# Mutating a nanobody against a bacterial phosphotransferase component

The starting design is a nanobody modelled against the ascorbate-specific phosphotransferase enzyme IIB component.

Target sequence: MLKVIAACGSGMGSSQIIKMKIGKVFKKLGIDVTIQHNSVGEAKSQASSFDVVFCSEVLKSNFKRAEESGTIIIGLKNILSEQEMEEKVIEQIVNKK

Starting nanobody: QLQLVETGGGLVKPGGSLRLSCVVSGFVVRASGMAWVRQAPGKELEWVSSIFAIRDLIYYEDSVKGRFTISTDNAKNTLYLQMSSLKPEDTAVYYCARASSNDLTTVATMAHWGQGTQVTVSS

Folding the sequences together gives this model.
Amino acid sequence: MLKVIAACGSGMGSSQIIKMKIGKVFKKLGIDVTIQHNSVGEAKSQASSFDVVFCSEVLKSNFKRAEESGTIIIGLKNILSEQEMEEKVIEQIVNKK
Amino acid sequence: QLQLVETGGGLVKPGGSLRLSCVVSGFVVRASGMAWVRQAPGKELEWVSSIFAIRDLIYYEDSVKGRFTISTDNAKNTLYLQMSSLKPEDTAVYYCARASSNDLTTVATMAHWGQGTQVTVSS
């Protein structure tokens, strides 16, 4: 079961929606996950213990250390887009060589 | 609809080699903890080897280290066990299984099992 963390730069009001959309994408692709949602600062401190980080594309640099330790960083141009989430999960998780 | 299908078992002489395959549908092998578990005649299930490819984690039971190699082919969604230097005590039904917890090596936490493939090592 993959450990997933969603990092939000501001506003916690959409956090459950983002978490639900990520869960829907992984379920569609046949991947079991647990999903945690945190602020960027909290996510940054924990990211190395997770398999996947979702964040806004412009915030990816916050997770560079975790990426070097093996964590997959998925940056989203639209953090609410299930289509973008699915495309990047297929590219970076399902089809990765 | 989850399916795990093992193939590649057979009869082999001591010192011989076999490769077991487990073709998976309904979930992604690369993103799952996967295991080989065996049951010798009249014995309990014994964990053999595990892989969680996305985490770069591979484990072996002590008696098979250096003789068995676990691997995946992500394009084919398939798990393998390459067995070499086979011994009569390796005789068992070998099952492919998906781990349902962080503990990749505990048989009791394995979910979604194949039907098994027979390996017989005999002179």

Residues are numbered sequentially along each chain, not by an antibody scheme. In the binder's first two binding loops, CDR1 and CDR2, Val28, Ala31, Phe52 and Ile54 cover a hydrophobic patch formed by target Leu2, Ile31 and Ile72. Binder Arg55 forms a salt bridge with target Asp51, and binder Arg98, in CDR3, forms another with target Asp32.

All structures and effects here come from comparing computer-predicted interfaces, not from measurement.

## Mutant 1: F27I and A31L

Binder Phe27 grazes target Gly30, while binder Ala31 rests against target Leu2 and Ile31. With both mutated, predicted affinity is lower. The mutant has no reliable placement, so one can only infer that leucine may crowd a site suited to alanine.

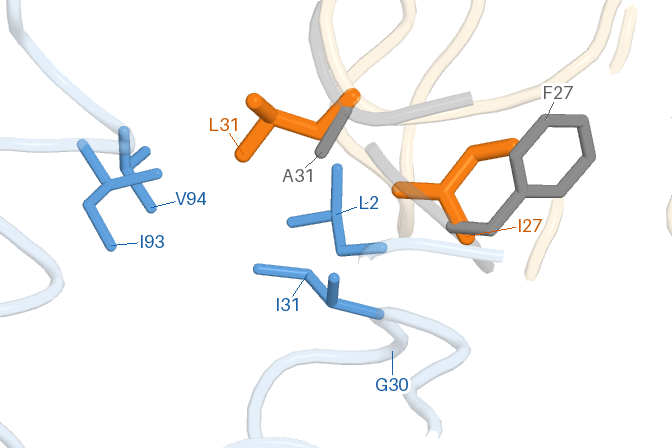
A31L and F27I near target Leu2, Gly30 and Ile31, with old side chains gray, new ones orange and target residues blue. Only one of the repeated predictions is pictured each time, with dashes for its possible hydrogen bonds; the text counts only contacts that most of the models share.

## Mutant 2: R30L and F52I

Binder Arg30 hydrogen-bonds to the backbone of target Ile93 and lies against the similarly charged target Lys96. Binder Phe52 touches target Leu2. The mutant comes out far behind in the prediction, with its position unresolved. Leucine's side chain cannot donate that hydrogen bond, which may contribute.

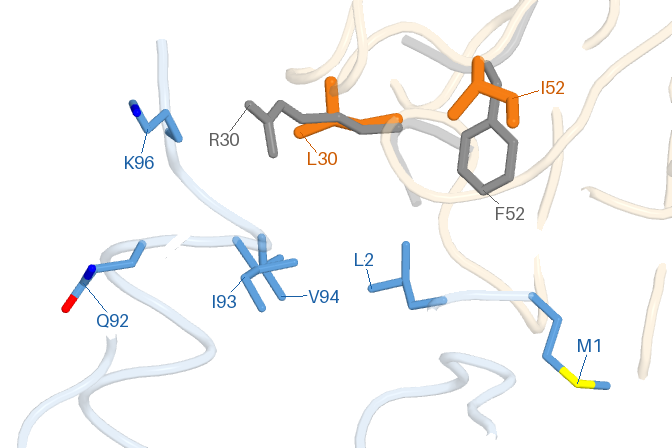
R30L and F52I, overlaid on the earlier pose near target Leu2, Ile93 and Lys96.

## Mutant 3: V28L and R55N

Binder Val28 touches target Ile31 and shares a backbone hydrogen bond with target Gly30. Binder Arg55 engages target Asp51 and the Met1 backbone. These mutations are predicted to impair binding severely, and no dependable pose emerges. Neutral asparagine cannot preserve the salt bridge, a plausible cost.

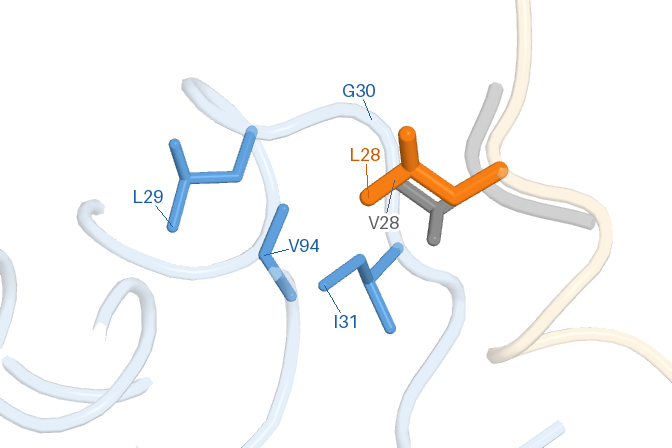
V28L beside target Leu29, Gly30, Ile31 and Val94.

## Mutant 4: A31R and R55K

Binder Ala31 sits on target Leu2 and Ile31, and binder Arg55 pairs with target Asp51. Predicted affinity is much lower, and the new contacts are uncertain. Lysine keeps the charge, so the cause could be its different hydrogen bonding, a bulky arginine entering the hydrophobic patch, or both.

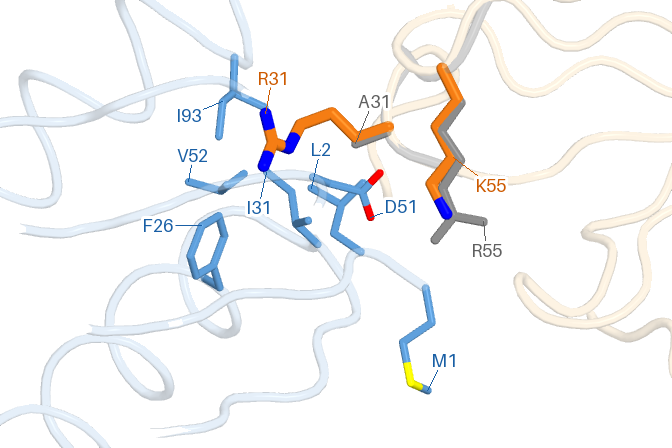
A31R and R55K, overlaid on the earlier pose near target Leu2, Ile31 and Asp51.

## Mutant 5: R30S and R55M

These binder arginines reach the backbones of target Ile93 and Met1, respectively. Their replacement leaves the mutant far behind in the prediction, without a convincing pose. Losing both hydrogen bond donors and the charge facing target Asp51 is a likely reason.

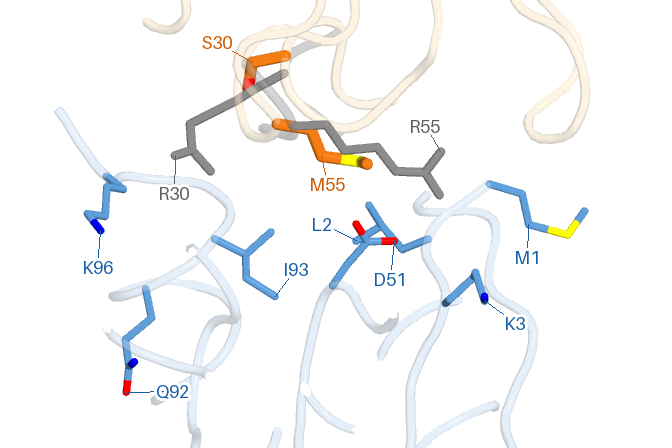
R30S and R55M, overlaid on the earlier pose near target Met1, Asp51 and Ile93.

## Mutant 6: R30W and F52R

Binder Arg30 contacts target Ile93 and Lys96, and binder Phe52 leans on target Leu2. Predicted affinity is higher, and this mutant replaces the starting design as the current lead.

Binder Trp30 lies against target Ile31, Ile93, Val94 and Lys97, while binder Arg52 bonds to the target Met1 backbone and forms a salt bridge with Asp51. The pose shifts: binder Arg55 trades target Met1 for the Ser48 and Phe50 backbones, binder Ala31 gains a backbone bond to target Met1, and binder Val28 loses its own to target Gly30. The richer polar network may explain the gain, though neither mutation is tested alone.

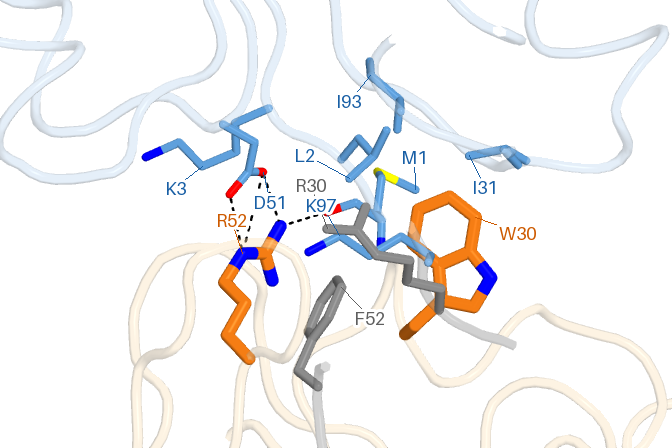
R30W and F52R among target Met1, Ile31, Asp51, Ile93 and Lys97.

## Mutant 7: W30R and R98K

Binder Trp30 covers target Ile31, Ile93, Val94 and Lys97, and binder Arg98 pairs with target Asp32. The mutations are predicted to improve binding, and both carry forward.

Binder Arg30 regains its bond to target Ile93, and binder Lys98 keeps the salt bridge. The backbone bond from binder Val28 returns, and binder Asn102 gains a hydrogen bond to target Met1. Since the reversal retains binder Arg52, the result suggests that tryptophan was dispensable to the previous gain.

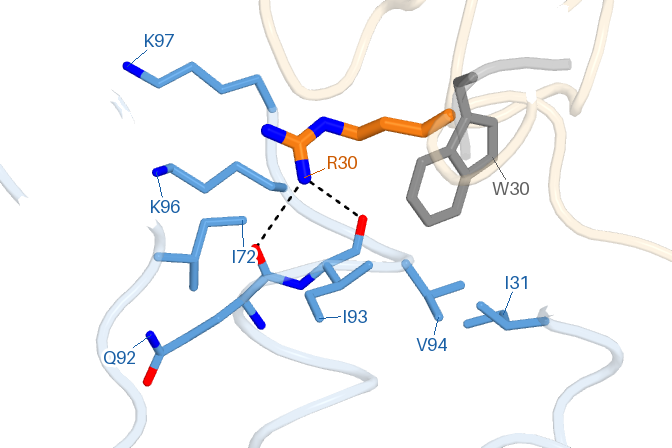
W30R beside target Gln92, Ile93 and Lys96.

## Mutant 8: G26Y and R55Y

Binder Gly26 skims target Gly30. Binder Arg55 now engages target Asp51, Thr71 and the backbones of Ser48, Phe50 and Gly70. Predicted affinity falls far below the current lead's, and the placement is unreliable. Tyrosine probably cannot reproduce arginine's charged, many-pointed attachment.

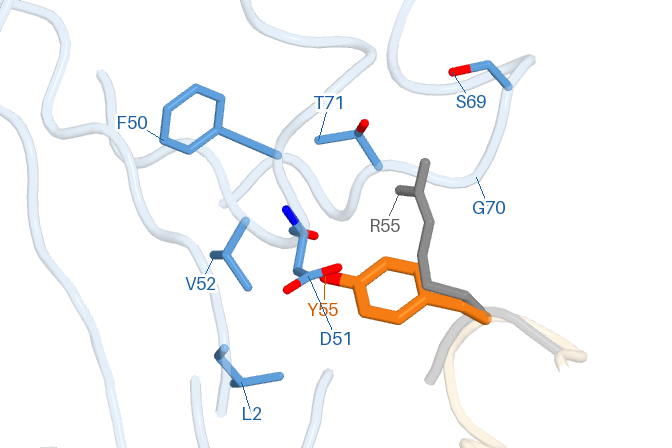
R55Y, overlaid on the earlier pose near target Phe50, Asp51, Gly70 and Thr71.

## Mutant 9: A31L and R52Y

Binder Ala31 touches target Leu2 and Ile31, while binder Arg52 holds target Met1 and Asp51. The prediction puts this mutant far behind, with no settled pose. Crowding at position 31 and a lost salt bridge at 52 are both plausible causes.

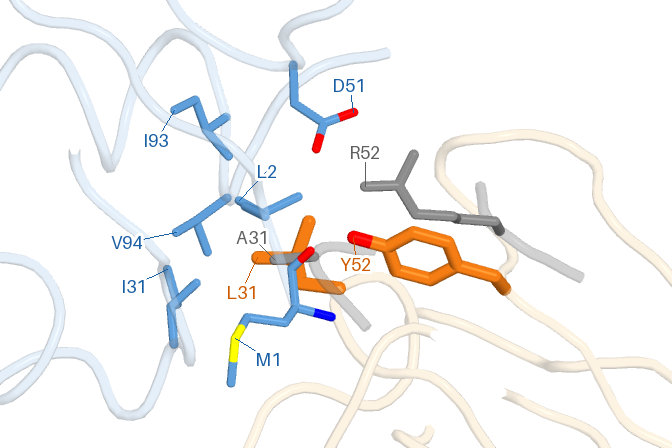
A31L and R52Y near target Met1, Leu2, Ile31 and Asp51.

## Mutant 10: S100D and N102G

In the binder's CDR3, Ser100 brushes target Met1, whose backbone bonds to binder Asn102. This pair is predicted to impair binding. Binder Asp100 sits near target Asp32, suggesting charge repulsion. Binder Gly102 makes no lasting contact, and binder Val28 loses its backbone bond.

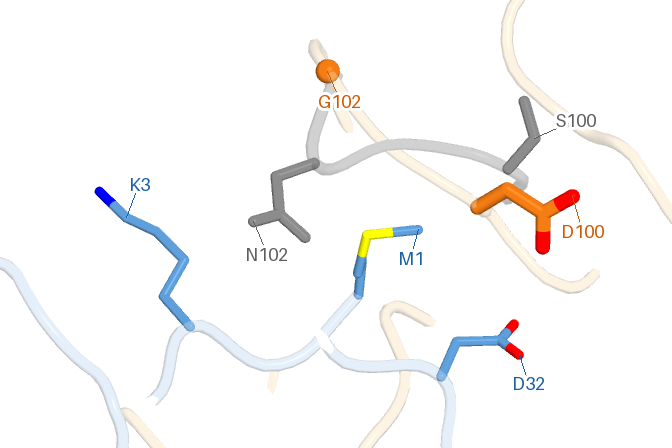
S100D and N102G near target Met1, Lys3 and Asp32.

## Mutant 11: D103Y and T106S

Neither Asp103 nor Thr106 of the binder consistently touches the target. The mutant comes out ahead in the prediction and becomes the current lead. The new residues also lack steady contacts. Binder Asn102 now nestles against target Met1, but the contacts do not clearly explain the gain.

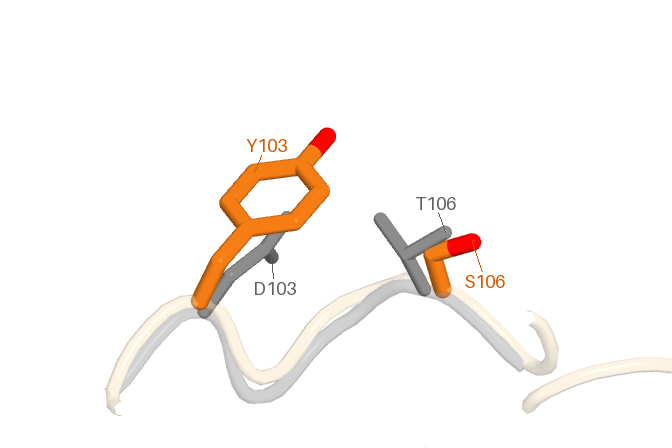
D103Y and T106S, with no target residue close enough to draw.

## Mutant 12: R30W and N102F

Binder Arg30 now bonds to the backbones of target Gln92 and Ile93, and binder Asn102 to that of target Met1. Predicted affinity is much lower, with no trustworthy pose. Because tryptophan is accommodated in mutant 6, suspicion falls on phenylalanine, though both mutations remove hydrogen bond donors or alter their reach.

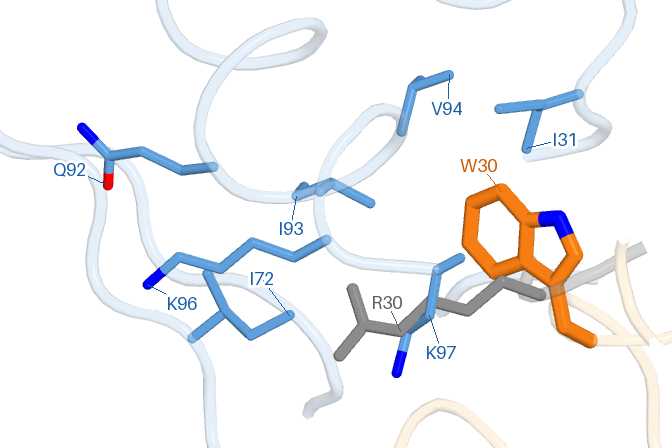
R30W near target Ile31, Gln92, Ile93 and Lys96.

## Mutant 13: G33R and R55V

Binder Gly33 scarcely reaches target Met1, whereas binder Arg55 engages target Asp51 and the Ser48, Phe50 and Ser69 backbones. A large loss of binding is predicted, and the arrangement is uncertain. Valine cannot sustain that network, and the added arginine apparently does not compensate.

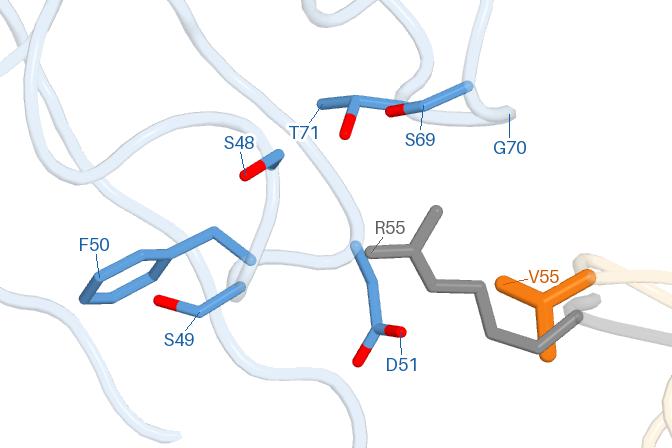
R55V beside target Ser48, Phe50, Asp51 and Ser69.

## Mutant 14: R52F and N102G

Binder Arg52 and Asn102 both bond to the target Met1 backbone, and the arginine also pairs with target Asp51. The mutant trails far behind in the prediction. Binder Phe52 only grazes target Leu2 and Asp51, and binder Gly102 loses contact. The drop exceeds that of mutant 10, which shares N102G, hinting that arginine matters at 52.

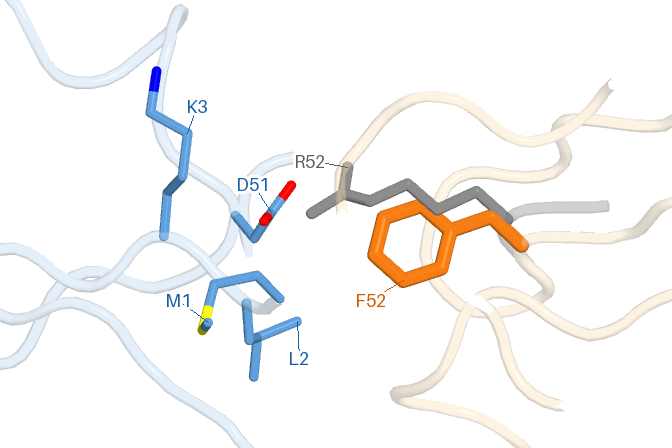
R52F near target Met1, Leu2, Lys3 and Asp51.

## Mutant 15: R30L and G33V

Binder Arg30 bonds to target Gln92 and Ile93, and binder Gly33 lightly touches target Met1. Predicted affinity is lower. Binder Leu30 rests on target Ile93 and Lys96 without hydrogen bonds, while binder Val33 finds no steady partner. Packing alone seems a poor substitute for the arginine's bonds.

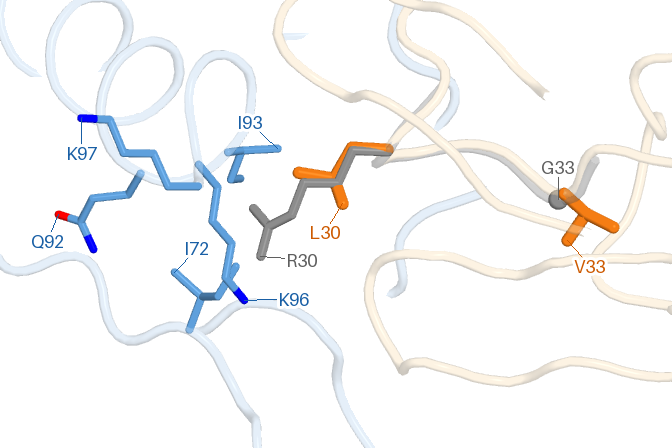
R30L and G33V, with target Gln92, Ile93 and Lys96.

## Mutant 16: R30D and R52H

Binder Arg30 engages target Gln92 and Ile93, and binder Arg52 engages target Met1 and Asp51. The mutations are predicted to impair binding greatly, leaving no clear pose. Aspartate might attract target Lys96 but cannot donate to backbone carbonyls, and mostly neutral histidine probably pairs poorly with target Asp51.

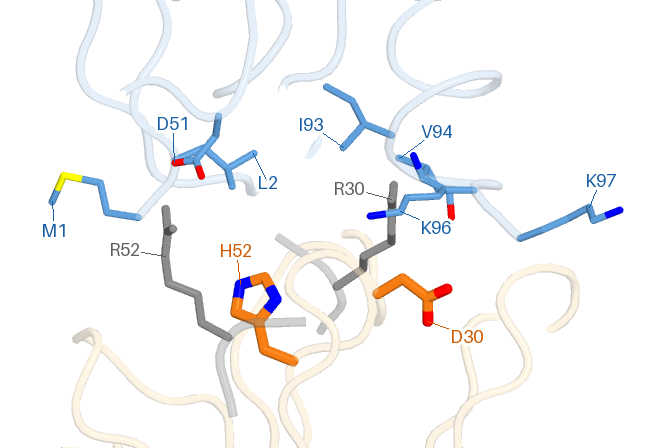
R30D and R52H near target Met1, Asp51, Ile93 and Lys96.

## Mutant 17: G26R and R55S

Binder Gly26 lies at the fringe of target Gly30, and binder Arg55 anchors the network around target Asp51. The mutant comes out behind in the prediction. Binder Arg26 and Ser55 only brush those respective residues, so serine is probably too short to replace the lost bonds.

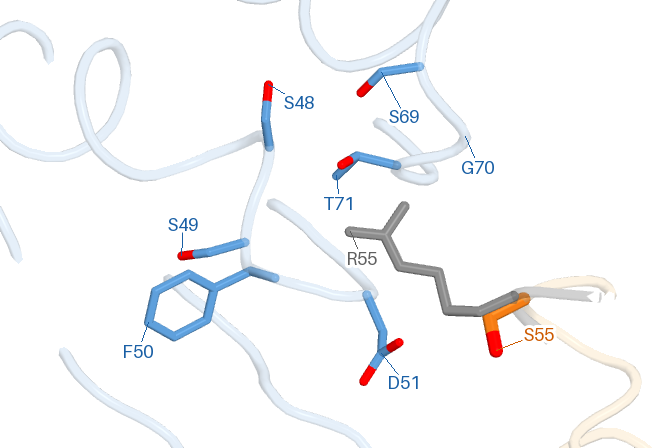
R55S beside target Ser48, Phe50, Asp51 and Ser69.

## The final design and the target's preferences

The best design is mutant 11, carrying F52R, R98K, D103Y and T106S. Its predicted affinity is much higher than the starting design's, and its modelled interface is moderately confident.

Final nanobody: QLQLVETGGGLVKPGGSLRLSCVVSGFVVRASGMAWVRQAPGKELEWVSSIRAIRDLIYYEDSVKGRFTISTDNAKNTLYLQMSSLKPEDTAVYYCAKASSNYLTSVATMAHWGQGTQVTVSS

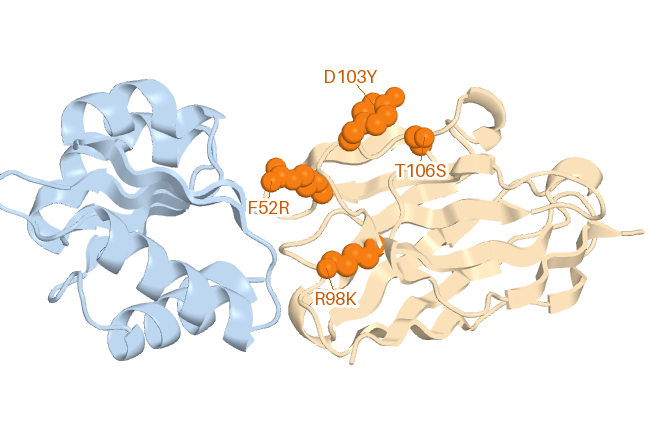
The final complex, with the target pale blue, the binder pale orange and side chains differing from the start as orange spheres.

The predictions favor arginines at binder positions 52 and 55, which share target Asp51 and donate hydrogen bonds to nearby backbone. They also favor binder Arg30 against the backbones of target Gln92 and Ile93, a positive residue at binder position 98 facing target Asp32, and binder Asn102 beside target Met1. The binder's modest hydrophobic residues Val28, Ala31 and Ile54 cover target Leu2, Ile31, Ile72 and Val94.

Because the mutations come in pairs, individual preferences remain inferences. With that caution, the predictions argue against enlarging binder Ala31, placing negative charge near target Asp32, or giving up the hydrogen-bonding side chains at binder positions 30, 52, 55 and 102.